# Minibinder mutations against a MerR family regulator

The target was a MerR family transcriptional regulator from Bacillota.

Target sequence: MSDMGEKKLKYIGIGEMAKLNRTTVPTLRLYDSMGLLKPCYVDEKTHYRYYDIKQNARLDMIQYMKELGMELKEIKEVLDQKDIDQIEKILQWKKVQTIQQQKELQYKMEAINRTMSNIKRYKKSPKSGTITLEYIPERIIYAMDVDMNFYDYIQDSLASLGAEFGSA

Starting binder sequence: SSIEELLEKVEKALDAAVEFLQNPGDDGLREEFEDALADLVSEMESIDEDDPEAAKAKEKAEDFLEAFVDILEENQ

Computed backbone of the complex, before any changes:
């Protein structure tokens, strides 16, 4: 322990630091090993790690960037970087990746909605016998293939309708 | 499942630890080990603690992470 009582009051142990930030002691030790977040001081006799409360801000940034999908090495580069232009480039790249993910989710939502609509329409149709695959010519199916499992999803939905209809 | 993904990250970290320990001076193997541990941390933090089985698995993963970090510290 430092002989400076004022500094002792400013520092918290690694265990309390982990609890305050909803993380774990081994995680903070990993961050120390990687140079991502270093303790403010380490007791020479016990090797116990102490952090300054101000370091909560850096840990908050680390956790925020992880939520954005950044890897710890990327986060270290950003936090070590003193060049605001480089930080902006990294964040802009993550924004592009996020926009692409939003597009993929929107497409999945639209496919689900169409399947639900098809189920409602199928249930309202007069039952005239054998289930007939709705007209989707083979050429149109291949031209509408947009790198998704959409075709497989449609086939699975149709099979589910067939099973429900057949059991009635 | 989240538990299966967590255990997969532990297995990958173990494999990386074994390779690292065979040549602890290799900076590339150290980086691979650290990367595997970073993936493990990310998976641990994604666990829904309201699920009792997932919370138990997270506690076990924490024990593994502690042991892996011990290896990193012992072989600086």
């Amino acid at each position: 322990m430092s002989d400076m009582g004022e500094k002792k009051l400013k520092y918290i142990g690694i265990g309390e630091m982990a609890k305050l930030n909803r993380t774990t002691v081994p995680t903070l030790r990993l961050y120390d090993s990687m140079g991502l977040l270093k303790p403010c001081y380490v007791d020479e006799k016990t090797h116990y790690r102490y952090y300054d409360i101000k370091q909560n801000a850096r840990l908050d940034m680390i956790q925020y960037m992880k939520e954005l999908g950044m890897e710890l090495k990327e986060i270290k580069e950003v936090l070590d970087q003193k060049d605001i232009d480089q930080i902006e480039k990294i964040l802009q790249w993550k924004k592009v990746q996020t926009i692409q993910q939003q597009k993929e989710l929107q497409y999945k939502m639209e496919a689900i909605n169409r399947t639900m609509s098809n189920i409602k329409r199928y249930k309202k149709s007069p039952k005239s016998g054998t289930i007939t695959l709705e007209y989707i010519p083979e050429r149109i199916i291949y031209a509408m293939d947009v790198d998704m499992n959409f075709y497989d999803y449609i086939q699975d939905s149709l099979a589910s309708l067939g099973a429900e209809f057949g059991s009635a | 499942s989240s538990i299966e993904e967590l255990l997969e990250k532990v297995e990958k970290a173990l494999d990386a630890a074994v390779e690292f320990l065979q040549n602890p001076g290799d900076d590339g193997l150290r980086e691979e080990f650290e990367d595997a541990l970073a993936d493990l941390v990310s998976e641990m933090e994604s666990i829904d603690e309201d699920d009792p089985e997932a919370a138990k698995a997270k506690e076990k993963a924490e024990d593994f992470l502690e042991a892996f970090v011990d290896i990193l510290e012992e072989n600086q």

All structures and changes in binding described here were predicted by computation, and none was measured.

## Design 1

The binder mutation D70E scored below the starting sequence. It lengthened an acidic side chain in helix 3 by one methylene. Neither version could be placed reliably on the target, so contacts offered no explanation. The starting sequence remained the parent.

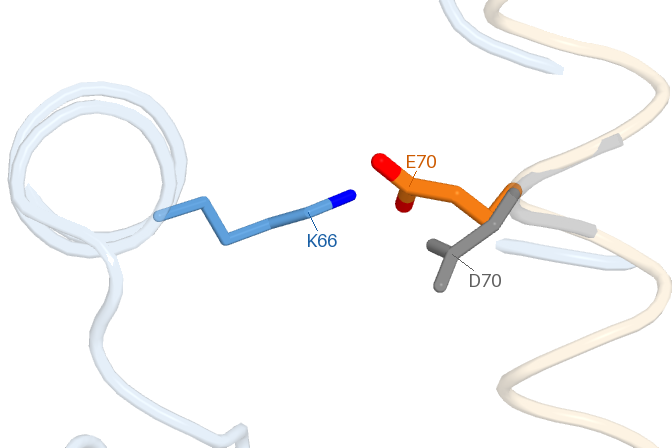
D70E near target K66, with the old binder laid onto the new pose; close-ups show the old side chain in gray, the new in orange and target residues in blue. These views use one predicted model apiece and draw its polar contacts as dashes; a bond that most other predictions lack is treated as absent in the text.

## Design 2

E73V was disfavored by the calculation. A helix 3 carboxylate gave way to a branched hydrophobic group, but the binder's position stayed uncertain and no contact could account for the result. The parent was kept.

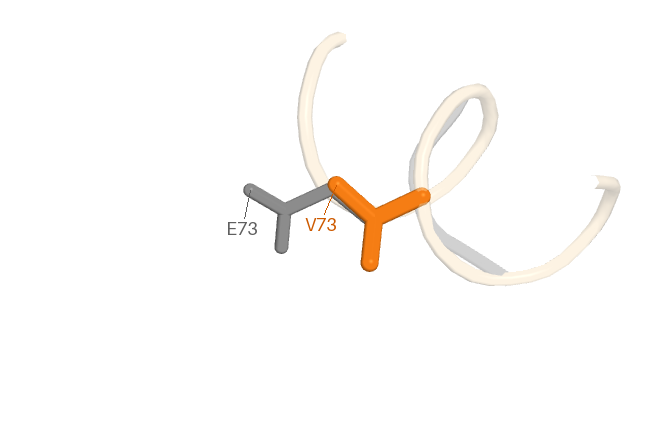
E73V, with the old binder laid onto the new pose and no target residue near enough to draw.

## Design 3

A38G was predicted to strengthen binding greatly. With this methyl group removed from helix 2, the binder took up a defined pose, with G38 grazing target L30 and L72. Glycine usually costs helix stability, but here it may have let the helix approach those leucines more closely. This design became the parent.

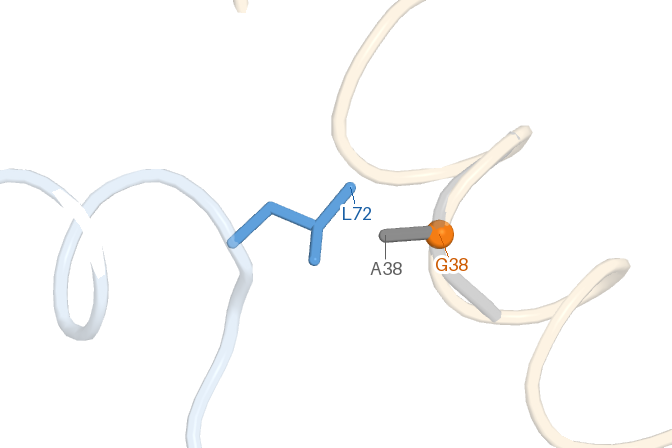
A38G beside target L72, with the old binder laid onto the new pose.

## Design 4

E11M, E62L and F64Q together underperformed the parent in silico. The binder adopted a different pose. F64 had rested against target Y151, I154, Q155 and L158, whereas the polar Q64 only brushed I154. M11 lost the contact E11 had made with target F150, and L62 traded packing against target T24 and P26 for slight contact with L30 and M34. Lost packing was a plausible cause, though no one mutation could be blamed. All three were dropped.

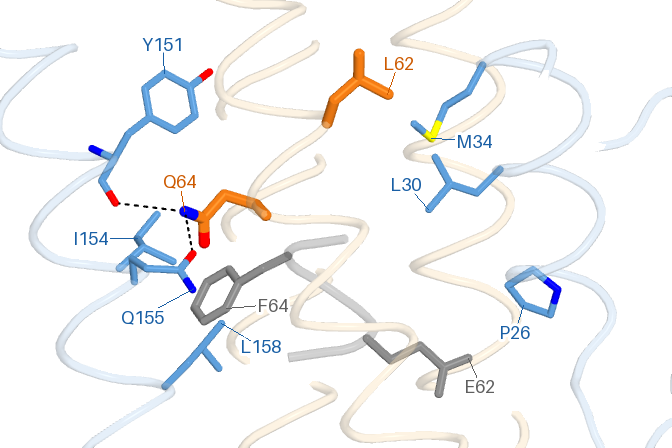
F64Q and E62L with target P26, L30, M34, Y151, I154, Q155 and L158.

## Design 5

With L21F, A67Y and V69Y, the modelled interface deteriorated sharply. In the parent, L21 lay against target L161 and F165, A67 against L158, and V69 against R29 and L30. Three aromatic rings may have been too bulky for these occupied spaces, and no dependable pose remained. The parent stood.

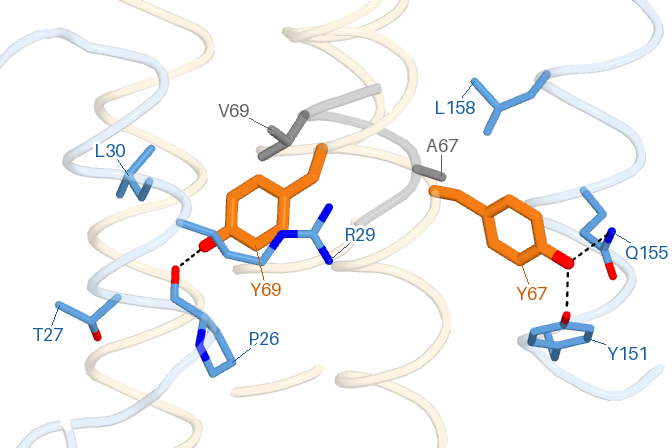
A67Y and V69Y with target P26, T27, R29, L30, Y151, Q155 and L158.

## Design 6

The combination of E11K, A57K and D70E scored far below the parent. E11 had contacted target F150, A57 had grazed target Y151, and D70 had formed a salt bridge with target R29. The variant could not be positioned with confidence. The added positive charge or the longer acid at 70 might have been responsible, and the set was discarded.

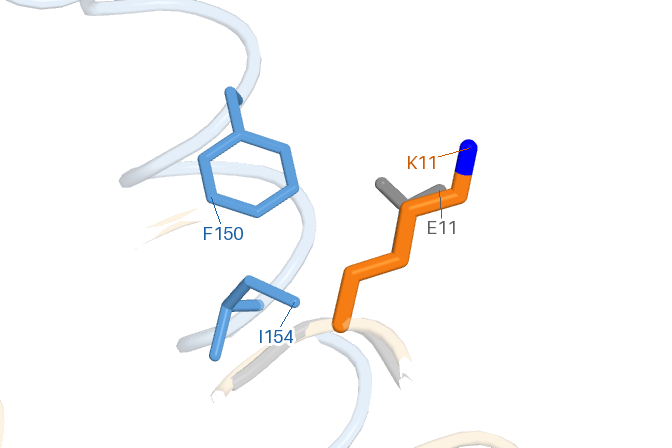
E11K near target F150 and I154, with the variant laid onto the parent's pose.

## Design 7

V41T, E66D and Q76N were together predicted to weaken binding severely. Each looked conservative, but each altered a contact: V41 with target T27, E66 with target P26, and a hydrogen bond from the terminal Q76 to target S33. Added polarity at 41 or shorter reach at the other two sites may explain why the pose became uncertain. None was retained.

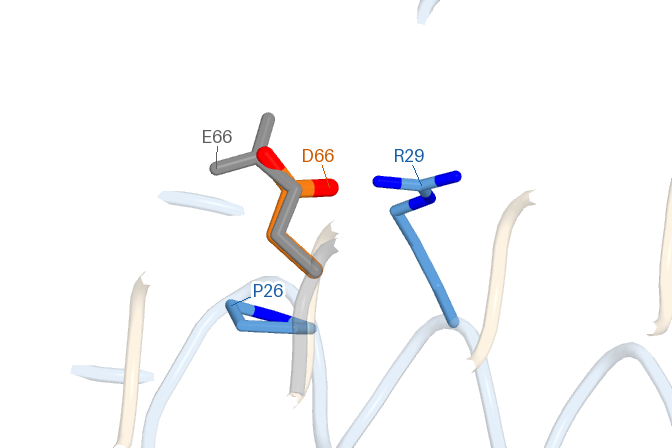
E66D near target P26 and R29, with the variant laid onto the parent's pose.

## Design 8

The calculation strongly disfavored Q22M, D35M and E62R as a set. Q22 had lain against target F165, and E62 against target T24 and P26. D35M removed an acid close to target E71, which should have eased repulsion, yet the binder no longer settled in a clear position. Any such benefit was apparently outweighed, perhaps by the charge reversal at 62. The parent was unchanged.

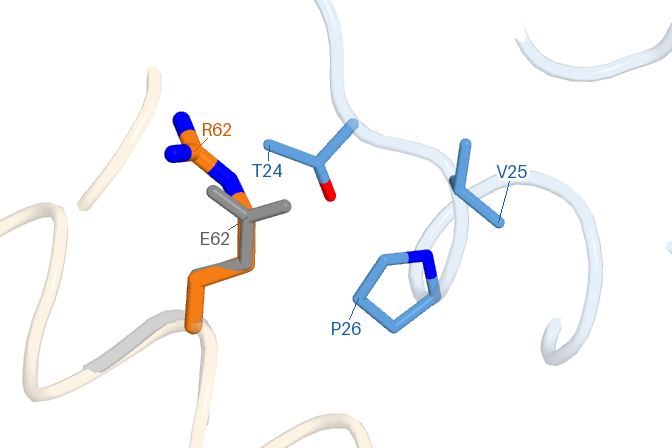
E62R near target T24, V25 and P26, with the variant laid onto the parent's pose.

## Design 9

F68D alone scored below the parent. The helix 3 phenylalanine had leaned on target L158; the aspartate made no lasting target contact, and the binder took a different pose. A small charged group was probably a poor substitute for a ring that offered hydrophobic surface and may also have supported the binder's fold. F68 was kept.

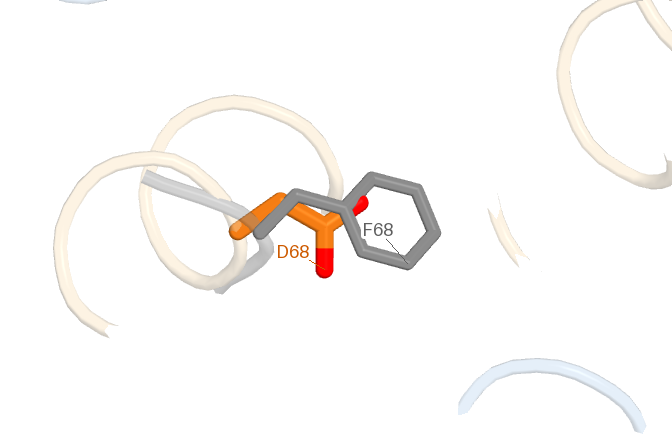
F68D, with the old binder laid onto the new pose and no target residue within drawing range.

## Design 10

With D35T, D39R and E66S, the modelled interface improved greatly. On helix 2, the neutral T35 lightly touched target E71, removing the like-charge pairing of D35. D39 had made no stable contact, but R39 lay along the same E71 and formed a salt bridge with it. On helix 3, S66 preserved the contact with target P26 and added a hydrogen bond to target R29. Binder E45 lost its hydrogen bond to target T23.

Better charge matching and the new hydrogen bond probably outweighed that loss, although their shares could not be separated. All three mutations passed into the new parent.

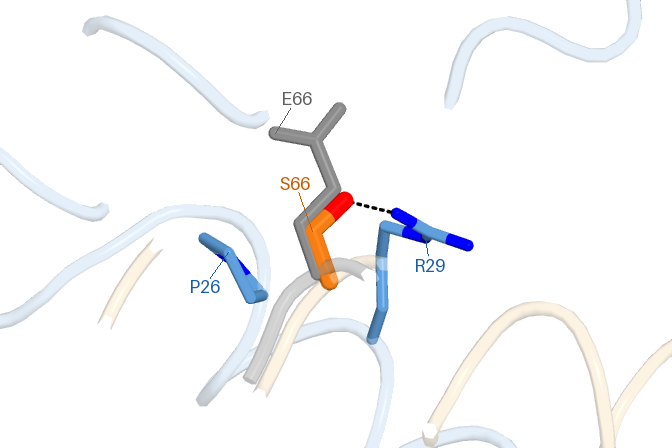
E66S with target P26 and R29.

## Design 11

R39A, E45R and K60R jointly underperformed the parent by a wide margin in silico. Alanine could not keep R39's salt bridge with target E71, and E45R put a positive charge where the glutamate had paired with target K66. K60R altered a contact with target Y151. Removing two ion pairs likely contributed to the loss of a defined pose. The parent was retained.

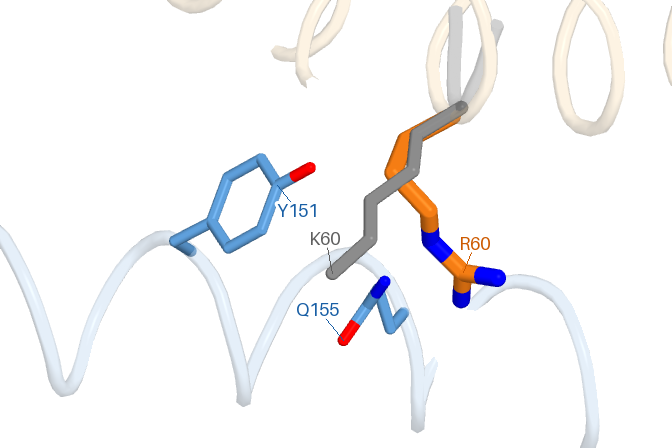
K60R near target Y151 and Q155, with the variant laid onto the parent's pose.

## Design 12

L14F, S42F and L72A were together predicted to weaken binding. S42 had only grazed target K66, while F42 nestled against target K66, M70 and L72. Binder L72 had lightly touched target L30 and S33, and A72 reached only S33.

The pose shifted, and helix 1 lost contacts: F14 did not keep the leucine's packing against target I154 and S157, and binder L7, E11 and L21 parted from target Y151, F150 and F165, respectively. Extra packing at 42 thus did not ensure a better design, and the set was dropped.

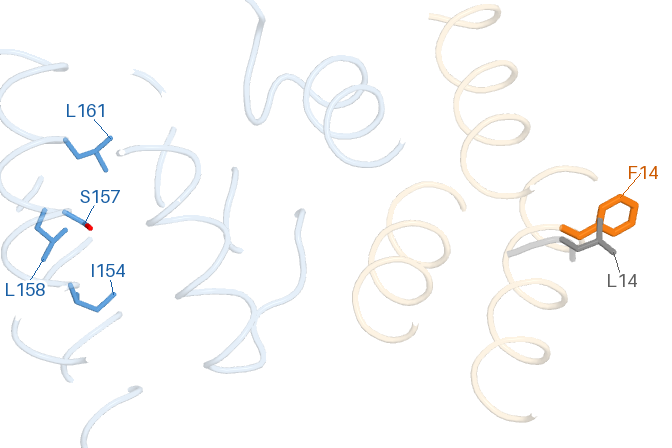
L14F with target I154, S157, L158 and L161.

## Design 13

The set L7K, E11T and G38K scored far below the parent. L7 and E11 had contacted target Y151 and F150, and G38 had sat close to target L30 and L72. The variant had no trustworthy placement. A long, charged lysine at 38 could have crowded a site where glycine had outperformed even alanine, though the helix 1 mutations may also have mattered. The parent was kept.

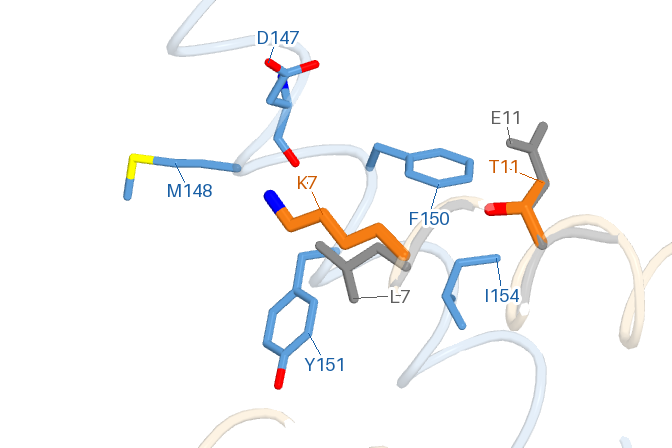
L7K and E11T near target D147, M148, F150, Y151 and I154, with the variant laid onto the parent's pose.

## Design 14

S1G, L14E and D26S were together favored by the calculation. Loop positions 1 and 26 had no persistent target contact before or after. E14 gave up the leucine's packing against target I154 and S157, the pose shifted, and binder L7, E11 and L21 again left target Y151, F150 and F165.

The contacts did not explain the gain. The same helix 1 losses had accompanied a worse outcome in design 12, so they suggested only that these contacts were dispensable. This design became the parent.

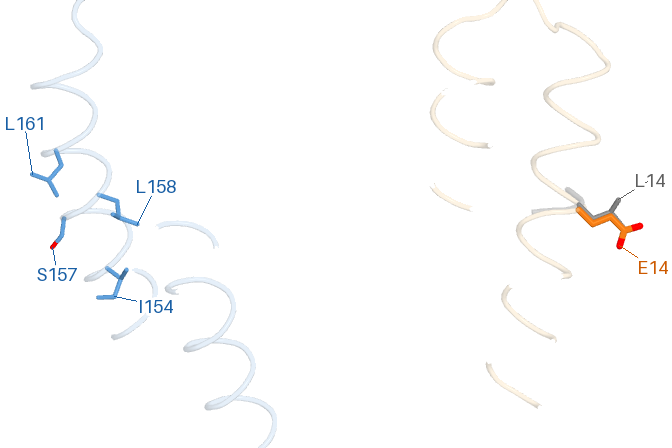
L14E with target I154, S157, L158 and L161.

## Design 15

N23D, S46A and F68D were heavily disfavored by the calculation. None of these binder positions held a steady target contact in the parent, yet the variant's pose became unreliable. F68D had also underperformed alone, so an effect on the binder's fold was plausible, but unproven. The mutations were not kept.

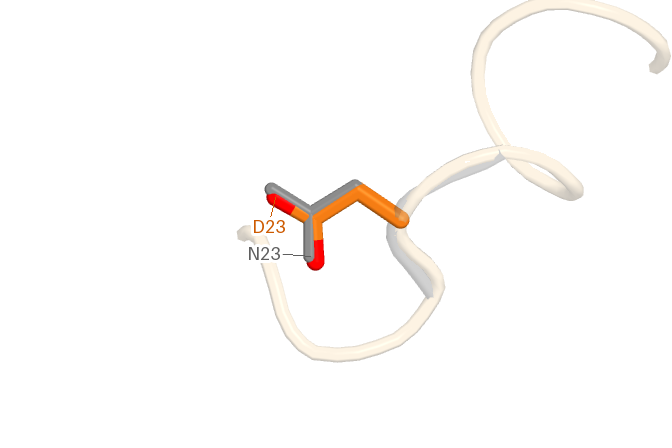
N23D, with the variant laid onto the parent's pose and no target residue close enough to show.

## The final design and what the predictions favor

Design 14 was the best overall, scoring far above the start with a confidently modelled interface. It carried S1G, L14E, D26S, D35T, A38G, D39R and E66S.

Final binder sequence: GSIEELLEKVEKAEDAAVEFLQNPGSDGLREEFETALGRLVSEMESIDEDDPEAAKAKEKAEDFLSAFVDILEENQ

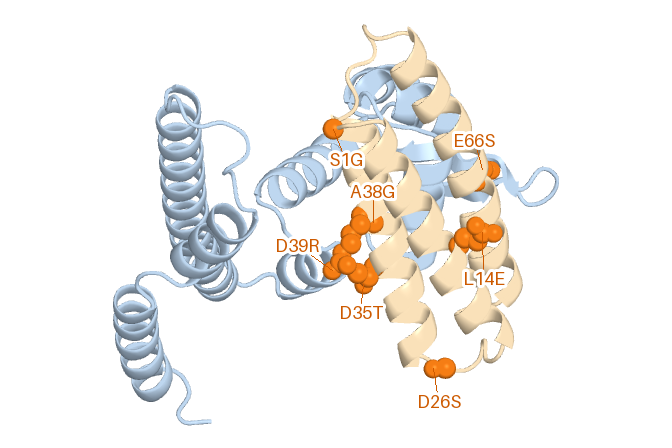
The final complex, with the target in pale blue, the binder in pale orange and side chains that differ from the start as orange spheres.

Binder helices 2 and 3 carried the predicted interface. At its center, the models favored moderately sized hydrophobic side chains: L37 against target L30, V41 against T27, L65 against P26, and V69 against R29 and L30. Binder E34 added packing against target M34, and E62 against T24 and P26. The clearest single preference was for glycine over alanine at binder position 38.

Around this center, the predictions favored complementary charges. Binder E31 paired with target K73, E45 with K66, D70 with R29, and E73 with R29 and R49. Target E71 was best served by a basic residue at binder 39 and a neutral one at 35. Binder S66 supplied a hydrogen bond to target R29, and binder R30 and Q76 did so to target S33.

The calculations argued against an aspartate at binder 68. More tentatively, since these mutations came in groups, they argued against bulk at 38 or 69, acids facing target E71, and removing or reversing the charges at 39 and 45.